# Substitutions in an antibody Fv against a cupin domain-containing protein

The target was a cupin domain-containing protein from Actinomycetota.

Target sequence (residues cited without a prefix): MSKYTILNLGDVENVAPKFQMPEGMDVRFPRRDLGCTLGGVGVEKLPPGVRQPFGHTHSRQEEIYVIAEGSGRIKLDDEVHELRPWDILRIGPGVMRNLEAGSDGITVIAFGAPLGEENDGEIVPGWWTD

Starting Fv (heavy chain H: and light chain L:, each numbered sequentially): VH: QVQLQQSGAELVRPGTSVKMSCKAAGYTDNKAFTGWIKQRPGHGLEWIGDIKPNKGKTNYNEKFKVKATLTADTSSVTAYMQLSSLTSEDSAIYYCTRKAYPIVIYWGQGTLVTVSA VL: DIVMTQSPSSLAMSVGQKVTLSCKSSQSLLDWGDGMPAVAWYQQKPGQSPKMLVYFDRQRMSGVPDRFIGSGSGTDFTLTISSVQAEDLADYFCQQYEQLPQTFGAGTKLELK

A model of the two together, with the target as the first chain:
């Protein structure tokens, strides 16, 4: 097993099309290609005005989101917050979360730990309604 | 709840075509794919393909790409499937489905097609 | 195409017993976000359309009783009915929807012993 792995995100598969996500979304999980064992990382790009089609939560994982580009909103449980570049969020277990891109789109880097053997995620389709 | 109303049963002759419909009621998200599934008596379920009604974008199971043609009106209320060059192997119940992004699937009541000489 | 292999093909059980249905995919099903494989389970009674019980491996549809429990990862997936009721006697199908074409298992028939 390698002591380290270096990748470019461009070489990591965009999984959004195969899950038939909204057009223009780009979702990549470099955790697998990196061979991570303790935590995970994902990168999501939402084109202008696009909302993730579901909310989700984790029962064990803490997640950290870093807003790398663009702007948007996030709904955390009952509250909606504006997001700007380089905002950093800690989202604890049990918090429902759902992202929406602003007029310039949004790119979010998400880290989560710990990894476990059991699935700890739960999704709710159409959770964020106005 | 989404309710999918499918057109009635068809009794048709070999070599002809049939066109069936699937109308959504209650939930009107016109961005969701409408799918089609074949079930023969005593057989499993086969995914035929799907169509995104507001854009007309289609995905076909290669097995059905020549047999089936999927269309929809631009309002995304009604989707259609035409089966061509019918044979006895096409006798089946055909279900339409509505896929809420990304994962929740609602089913119509099915359209029975019987191909008989 | 991803082949979904269900076992057993039929199973006879008494009301109140625990039932475990198995579904194995021909290749590993990668999940959304490392925890939600794109696997669904359906119940079909004679003369009815299939009803989705579980999606993303273990998320129950609204109105589905707690006794229906999905689990699994990689290639191995199960639907457990913790205490079978008379109304649960039906055909059960698994489905993968990670890759097109979507594919279904051949089914398991659950019968009263």
């Amino acid at each position: 097993m390698s002591k380290y792995t270096i990748l470019n995100l461009g070489d990591v598969e965009n999984v959004a099309p195969k899950f038939q996500m909204p057009e223009g979304m780009d979702v990549r999980f470099p955790r697998r290609d990196l061979g991570c064992t303790l935590g995970g990382v994902g990168v999501e790009k939402l084109p202008p005005g696009v909302r993730q089609p579901f909310g989700h939560t984790h029962s064990r994982q803490e997640e950290i989101y870093v807003i790398a580009e663009g702007s948007g909103r996030i709904k955390l449980d009952d509250e909606v917050h504006e997001l700007r570049p380089w905002d950093i969020l800690r989202i604890g277990p049990g918090v429902m979360r759902n992202l929406e891109a602003g007029s310039d789109g949004i790119t979010v880097i998400a880290f989560g730990a710990p990894l476990g053997e059991e699935n700890d995620g739960e999704i709710v389709p159409g959770w964020w309604t106005d | 709840q989404v309710q999918l109303q499918q057109s009635g049963a068809e009794l048709v002759r070999p070599g002809t075509s049939v066109k069936m419909s699937c109308k959504a009621a209650g939930y009107t998200d016109n961005k969701a794919f409408t799918g089609w599934i074949k079930q023969r008596p005593g057989h499993g379920l086969e995914w035929i393909g799907d169509i995104k009604p507001n854009k007309g974008k289609t995905n076909y199971n290669e097995k059905f790409k020549v047999k089936a043609t999927l269309t929809a009106d631009t309002s995304s209320v009604t989707a259609y499937m035409q089966l061509s060059s019918l044979t006895s192997e096409d006798s089946a119940i055909y279900y339409c489905t509505r896929k809420a992004y990304p994962i929740v699937i609602y089913w119509g009541q099915g359209t029975l097609v019987t191909v008989s000489a | 195409d991803i082949v979904m292999t269900q076992s057993p093909s039929s199973l006879a059980m008494s009301v109140g017993q625990k039932v475990t249905l198995s579904c194995k995919s021909s290749q590993s099903l990668l999940d959304w976000g490392d925890g939600m494989p794109a696997v669904a389970w359906y119940q079909q009674k004679p003369g009815q359309s299939p009803k989705m019980l579980v999606y993303f491996d273990r998320q129950r549809m609204s109105g589905v009783p707690d006794r229906f429990i999905g689990s699994g990862s990689g290639t191995d997936f199960t639907l457990t009915i913790s205490s079978v009721q008379a109304e649960d006697l039906a055909d059960y199908f698994c489905q993968q929807y990670e890759q097109l074409p979507q594919t279904f298992g051949a089914g398991t028939k659950l019968e009263l012993k």

All structures and binding outcomes here are computed predictions, and none was checked by experiment.

## L:D34E and L:P37A

With L:D34E and L:P37A, both in CDR-L1, the binder was predicted to hold the target far more firmly. L:Asp34 had formed a salt bridge with the target's Arg31. In a shifted pose, the longer glutamate lay against Phe29 and hydrogen-bonded to His56, despite sitting near the like-charged Glu44. L:Ala37 grazed Asn119, where the proline had made no steady contact.

L:Gly35 also gained backbone hydrogen bonds to Asp120 and Gly121, while the heavy chain lost contacts with Gln20, Met21 and Pro22. Neither substitution could take sole credit, and both went into the template, the best design so far.

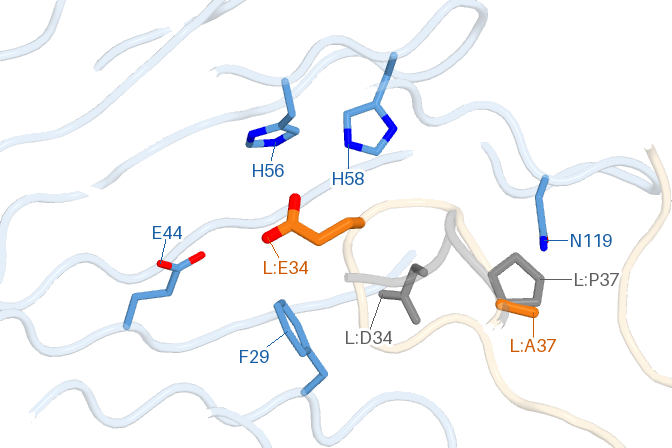
L:D34E and L:P37A near Phe29, Glu44, His56 and Asn119, with the old binder laid onto the new pose, old side chains gray, new ones orange and target residues blue. The close-ups each come from a single predicted structure, whose polar contacts are dashed; a bond that most other predictions lack is treated as absent in the text.

## L:R58S

L:R58S, in CDR-L2, sharply weakened predicted affinity. The arginine had made a salt bridge with Glu118 and a hydrogen bond to the backbone of Asn119. Serine still bonded to Asn119, but the salt bridge vanished and the pose shifted. A long, positive side chain probably suited this acidic loop better, and the template kept it.

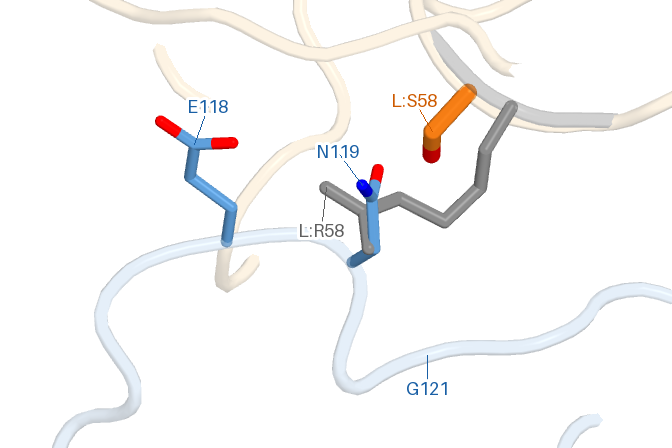
L:R58S beside Glu118, Asn119 and Gly121.

## H:F33Y

H:F33Y, in CDR-H1, was probably a neutral change, going by the prediction. Phenylalanine had rested against Gln20, whereas tyrosine only brushed it. The added hydroxyl found no partner, and the substitution was not kept.

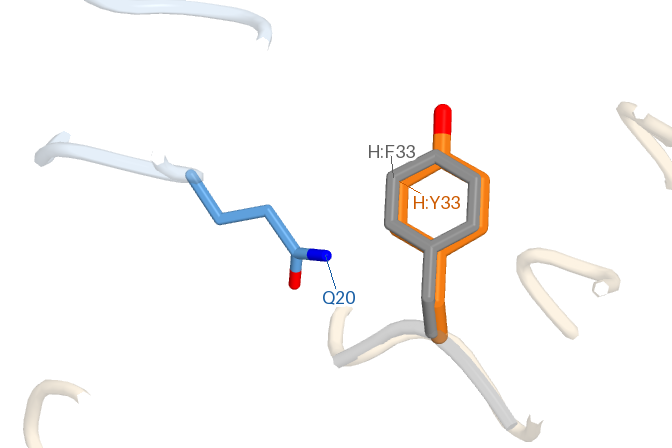
H:F33Y next to Gln20.

## L:E34D

In the computational screen, L:E34D was predicted to weaken binding greatly. This mutant restored the original aspartate while retaining L:Ala37. The binder took a different pose, trading the glutamate's contacts with Phe29 and His56 for a hydrogen bond to Gln61. The extra methylene seemed to matter in this template, perhaps for reach, so glutamate stayed.

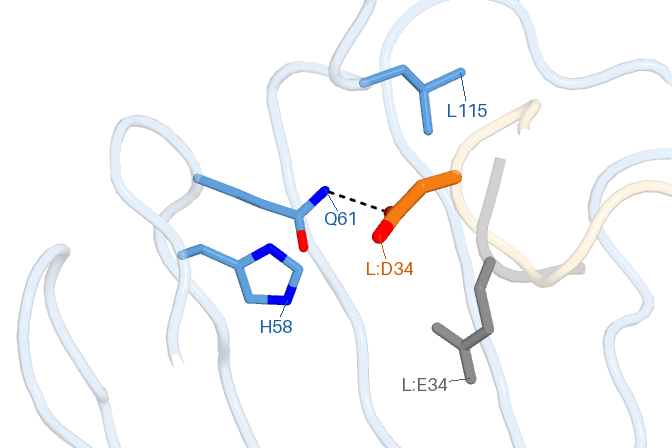
L:E34D with His58, Gln61 and Leu115, the old binder laid onto the new pose.

## L:G35L

The L:G35L change, in CDR-L1, seemed to help predicted binding. Glycine had offered backbone hydrogen bonds to Asp120 and Gly121. Leucine gave these up and settled against His56, His58, Gly121 and Ile123.

The pose shifted again, bringing L:Leu30 onto Val15 and Phe19, breaking a salt bridge between L:Asp31 and Arg31, and ending the close approach of L:Glu34 to Glu44. Added nonpolar packing and less charge repulsion plausibly outweighed the lost bonds. This mutant became the template.

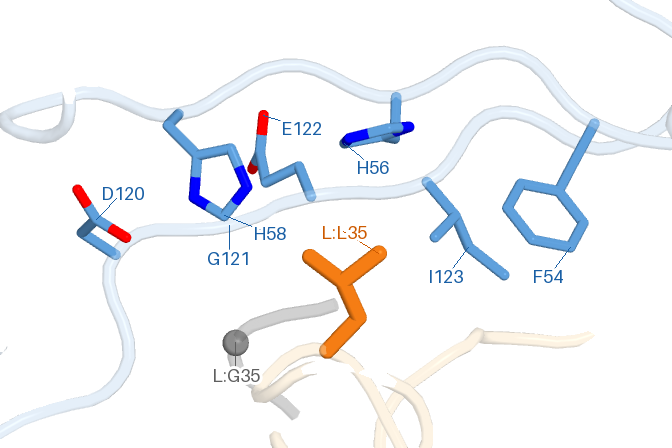
L:G35L among Phe54, His56, His58, Asp120, Gly121 and Ile123.

## L:W32Y

For the L:W32Y mutant, predicted affinity improved. The CDR-L1 tryptophan had occupied a hydrophobic patch formed by Val15, Phe19, Met21, Val27, Phe29 and Phe54. Tyrosine kept those contacts but let go of Ala16 and Met25, and L:Leu35 now reached Phe54. The smaller ring may have let the loop sit more snugly. The substitution was carried forward.

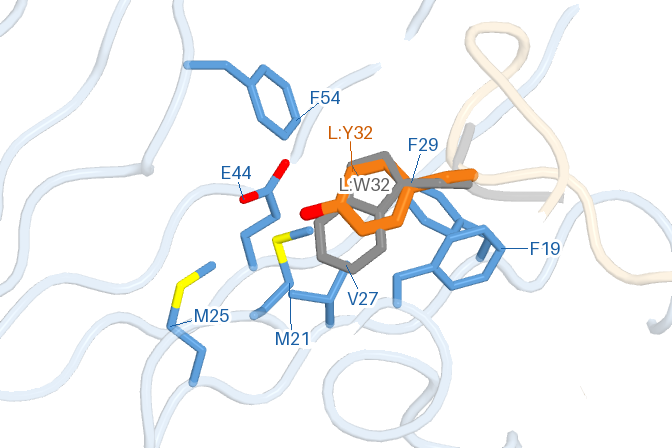
L:W32Y with Phe19, Met21, Val27, Phe29, Glu44 and Phe54.

## H:F33Y and H:P102N

With H:F33Y and H:P102N, the modelled binder held the target less firmly. Neither aromatic residue at H:33 made steady contact in this pose. In CDR-H3, H:Pro102 had nestled against the target's Pro53 and Pro125, while asparagine retained only Pro53. That loss was the likelier cause, although this pair alone could not establish it. Both were dropped.

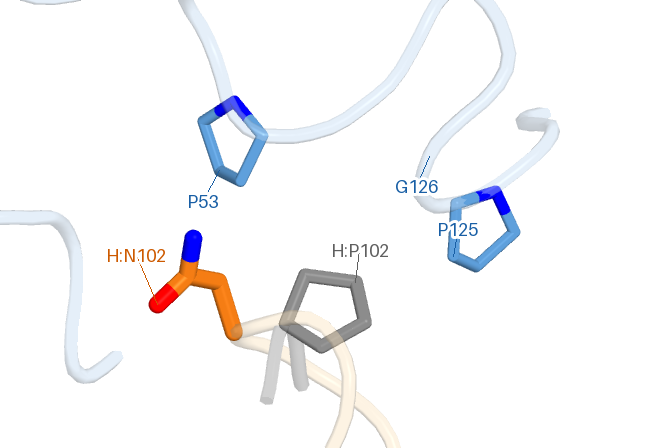
H:P102N near Pro53, Pro125 and Gly126.

## L:D31G and L:Y55P

Together, L:D31G and L:Y55P severely weakened predicted affinity. In CDR-L1, L:Asp31 had hydrogen-bonded to Asn119, whereas glycine merely skimmed Val15 and Phe19, and neighboring L:Leu30 lost its hold on both. In the framework, proline gave up the faint contact between L:Tyr55 and Pro125.

Glycine can loosen a loop and proline can distort a strand, so either could have contributed. The template was unchanged.

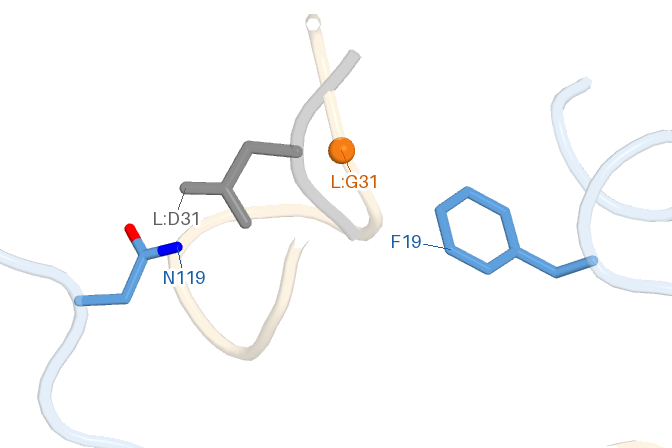
L:D31G near Phe19 and Asn119.

## H:P102N

On its own, H:P102N was predicted to make a worse binder. Asparagine again touched Pro53 but lost Pro125, so the earlier decline had not required H:F33Y. A rigid, nonpolar ring probably matched the target's prolines better than a polar amide did. H:Pro102 stayed.

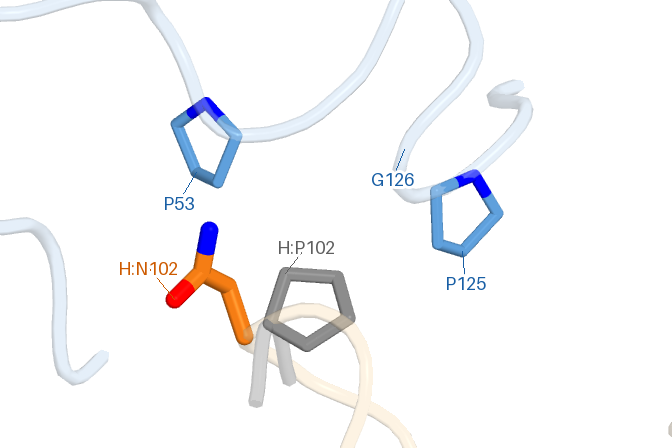
H:P102N beside Pro53, Pro125 and Gly126.

## H:K57R

H:K57R, in CDR-H2, was predicted to leave binding about the same. Neither lysine nor arginine made steady contact with the target, so exchanging one positive side chain for another had little to act on. It was not adopted.

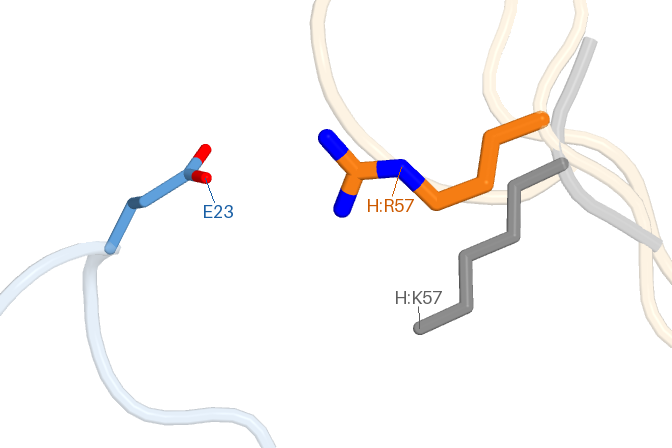
H:K57R and the target's Glu23.

## L:Q59L

The L:Q59L change, in CDR-L2, seemed to do little for predicted binding. Glutamine had only grazed Ile123 and Pro125, and leucine pressed against both. Elsewhere, L:Tyr32 gained a hydrogen bond to Glu44 while L:Asp31 lost its bond to Asn119. The gains and losses may have cancelled, and the template kept glutamine.

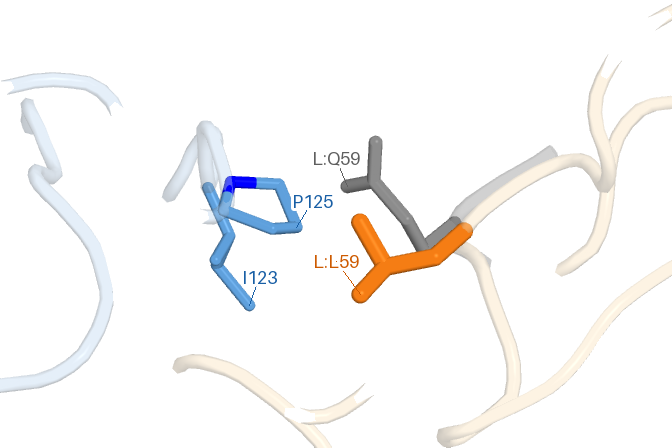
L:Q59L beside Ile123 and Pro125.

## L:L30I

For the L:L30I mutant, computed affinity held roughly steady. Isoleucine preserved this CDR-L1 position's contacts with Val15 and Phe19 and added Lys18. Either branched hydrophobic residue appeared adequate, and leucine was retained.

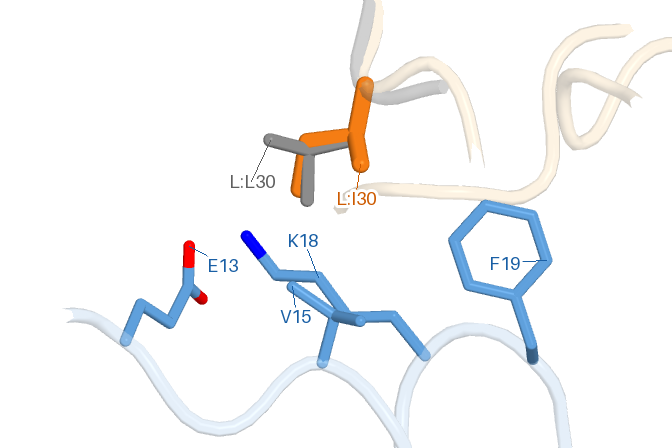
L:L30I with Glu13, Val15, Lys18 and Phe19.

## L:Y55E

With L:Y55E, the binder was expected to hold the target less firmly. The framework tyrosine had made only light contact with Pro125, and glutamate made no steady contact at all. So small a loss hardly explained the decline. The substitution was discarded.

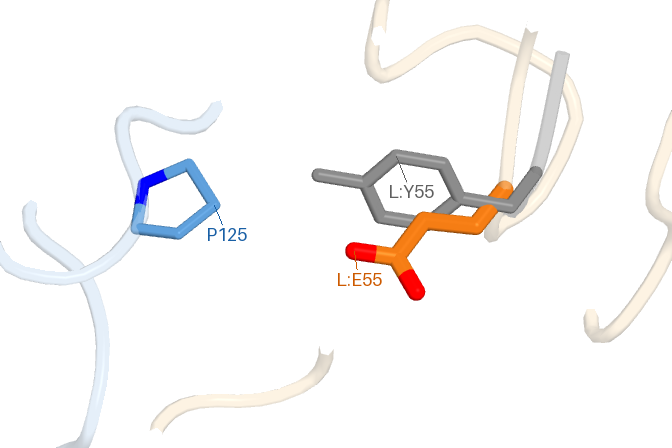
L:Y55E near Pro125.

## L:Y55H

L:Y55H weakened predicted affinity too. Histidine also lost the touch on Pro125, despite offering a ring. Since an acid and a smaller aromatic had both fallen short, tyrosine may have been supporting the nearby loops, though the contacts did not show this. It remained in the template.

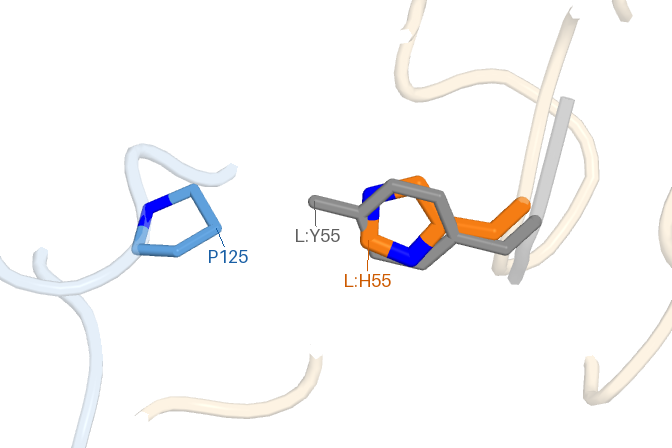
L:Y55H near Pro125.

## H:P102N and L:E34D

H:P102N with L:E34D was probably a worse binder, by the prediction. Asparagine lost Pro53 and only brushed Pro125 and Gly126. In this template, L:Glu34 formed a salt bridge with Arg31 and leaned on Leu115. Aspartate kept the bridge, lost Leu115, and hydrogen-bonded to Gln61 and, through backbone, to Asn119.

The decline resembled that of H:P102N alone, suggesting that the acid's length mattered less here than in the earlier pose. Neither substitution was kept.

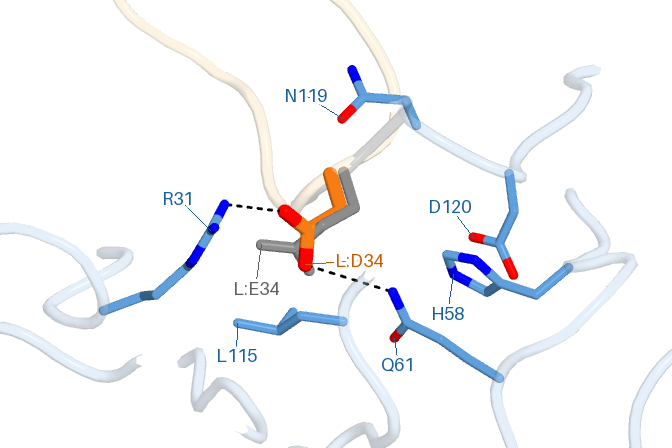
L:E34D among Arg31, His58, Gln61, Leu115, Asn119 and Asp120.

## H:P102N and L:G33N

The combination of H:P102N and L:G33N was predicted to weaken binding drastically. H:Asn102 again lacked the Pro125 contact. In CDR-L1, L:Gly33 had lightly touched Phe29 and His58, while asparagine lay against Phe29 and hydrogen-bonded to His58 and Glu63. Nearby, L:Met36 lost Ile123.

The drop exceeded that of H:P102N alone, implicating L:G33N despite its new bonds. The loop may have needed glycine's small size or backbone freedom. Both substitutions were set aside.

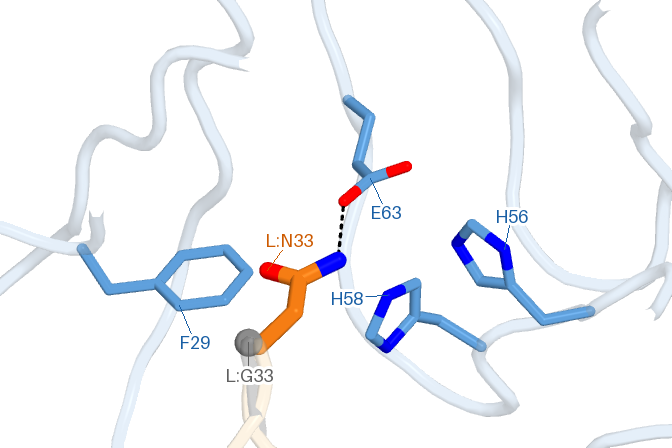
L:G33N with Phe29, His56, His58 and Glu63.

## The final design

The best design overall carried L:W32Y, L:D34E, L:G35L and L:P37A, all in CDR-L1. It was predicted to bind far better than the starting Fv, with a confidently modelled interface.

Final sequence: VH: QVQLQQSGAELVRPGTSVKMSCKAAGYTDNKAFTGWIKQRPGHGLEWIGDIKPNKGKTNYNEKFKVKATLTADTSSVTAYMQLSSLTSEDSAIYYCTRKAYPIVIYWGQGTLVTVSA VL: DIVMTQSPSSLAMSVGQKVTLSCKSSQSLLDYGELMAAVAWYQQKPGQSPKMLVYFDRQRMSGVPDRFIGSGSGTDFTLTISSVQAEDLADYFCQQYEQLPQTFGAGTKLELK

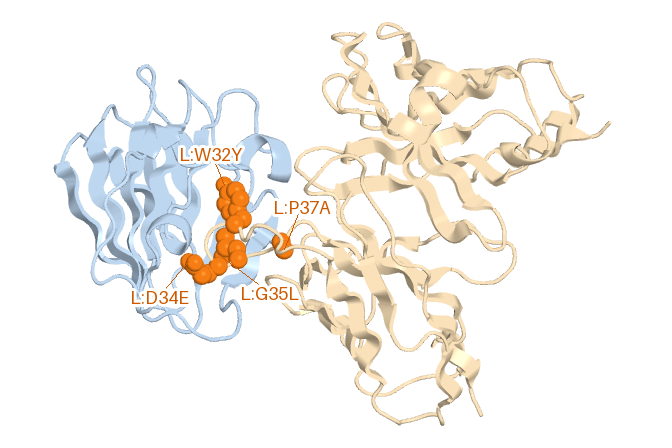
The whole final complex, with the target pale blue, the binder pale orange and side chains that differ from the start as orange spheres.

## What this target wants from a binder

The predictions favored an interface led by CDR-L1 and built on hydrophobic packing. Tyrosine beat tryptophan at L:32, in the patch around Phe19, Val27, Phe29 and Phe54. Leucine beat glycine at L:35, beside His56 and His58. Leucine or isoleucine served at L:30, and L:Met36 and L:Phe56 also covered Phe19. From the heavy chain, H:Pro102 and H:Ile103 met Pro53 and Pro125.

Among polar residues, the models favored arginine at L:58 by the Glu118–Asn119 loop and an acid at L:34 facing Arg31, with glutamate the safer choice. L:Asp31 bonded to Asn119, though its contribution was never isolated.

The predictions argued against serine at L:58, asparagine at H:102, replacing L:Tyr55 and, less directly, replacing L:Gly33. The substitutions tried at H:33, H:57 and L:59 brought no clear gain. Extra contacts alone did not ensure better predicted binding, and the gains came with changes in how CDR-L1 sat on the target.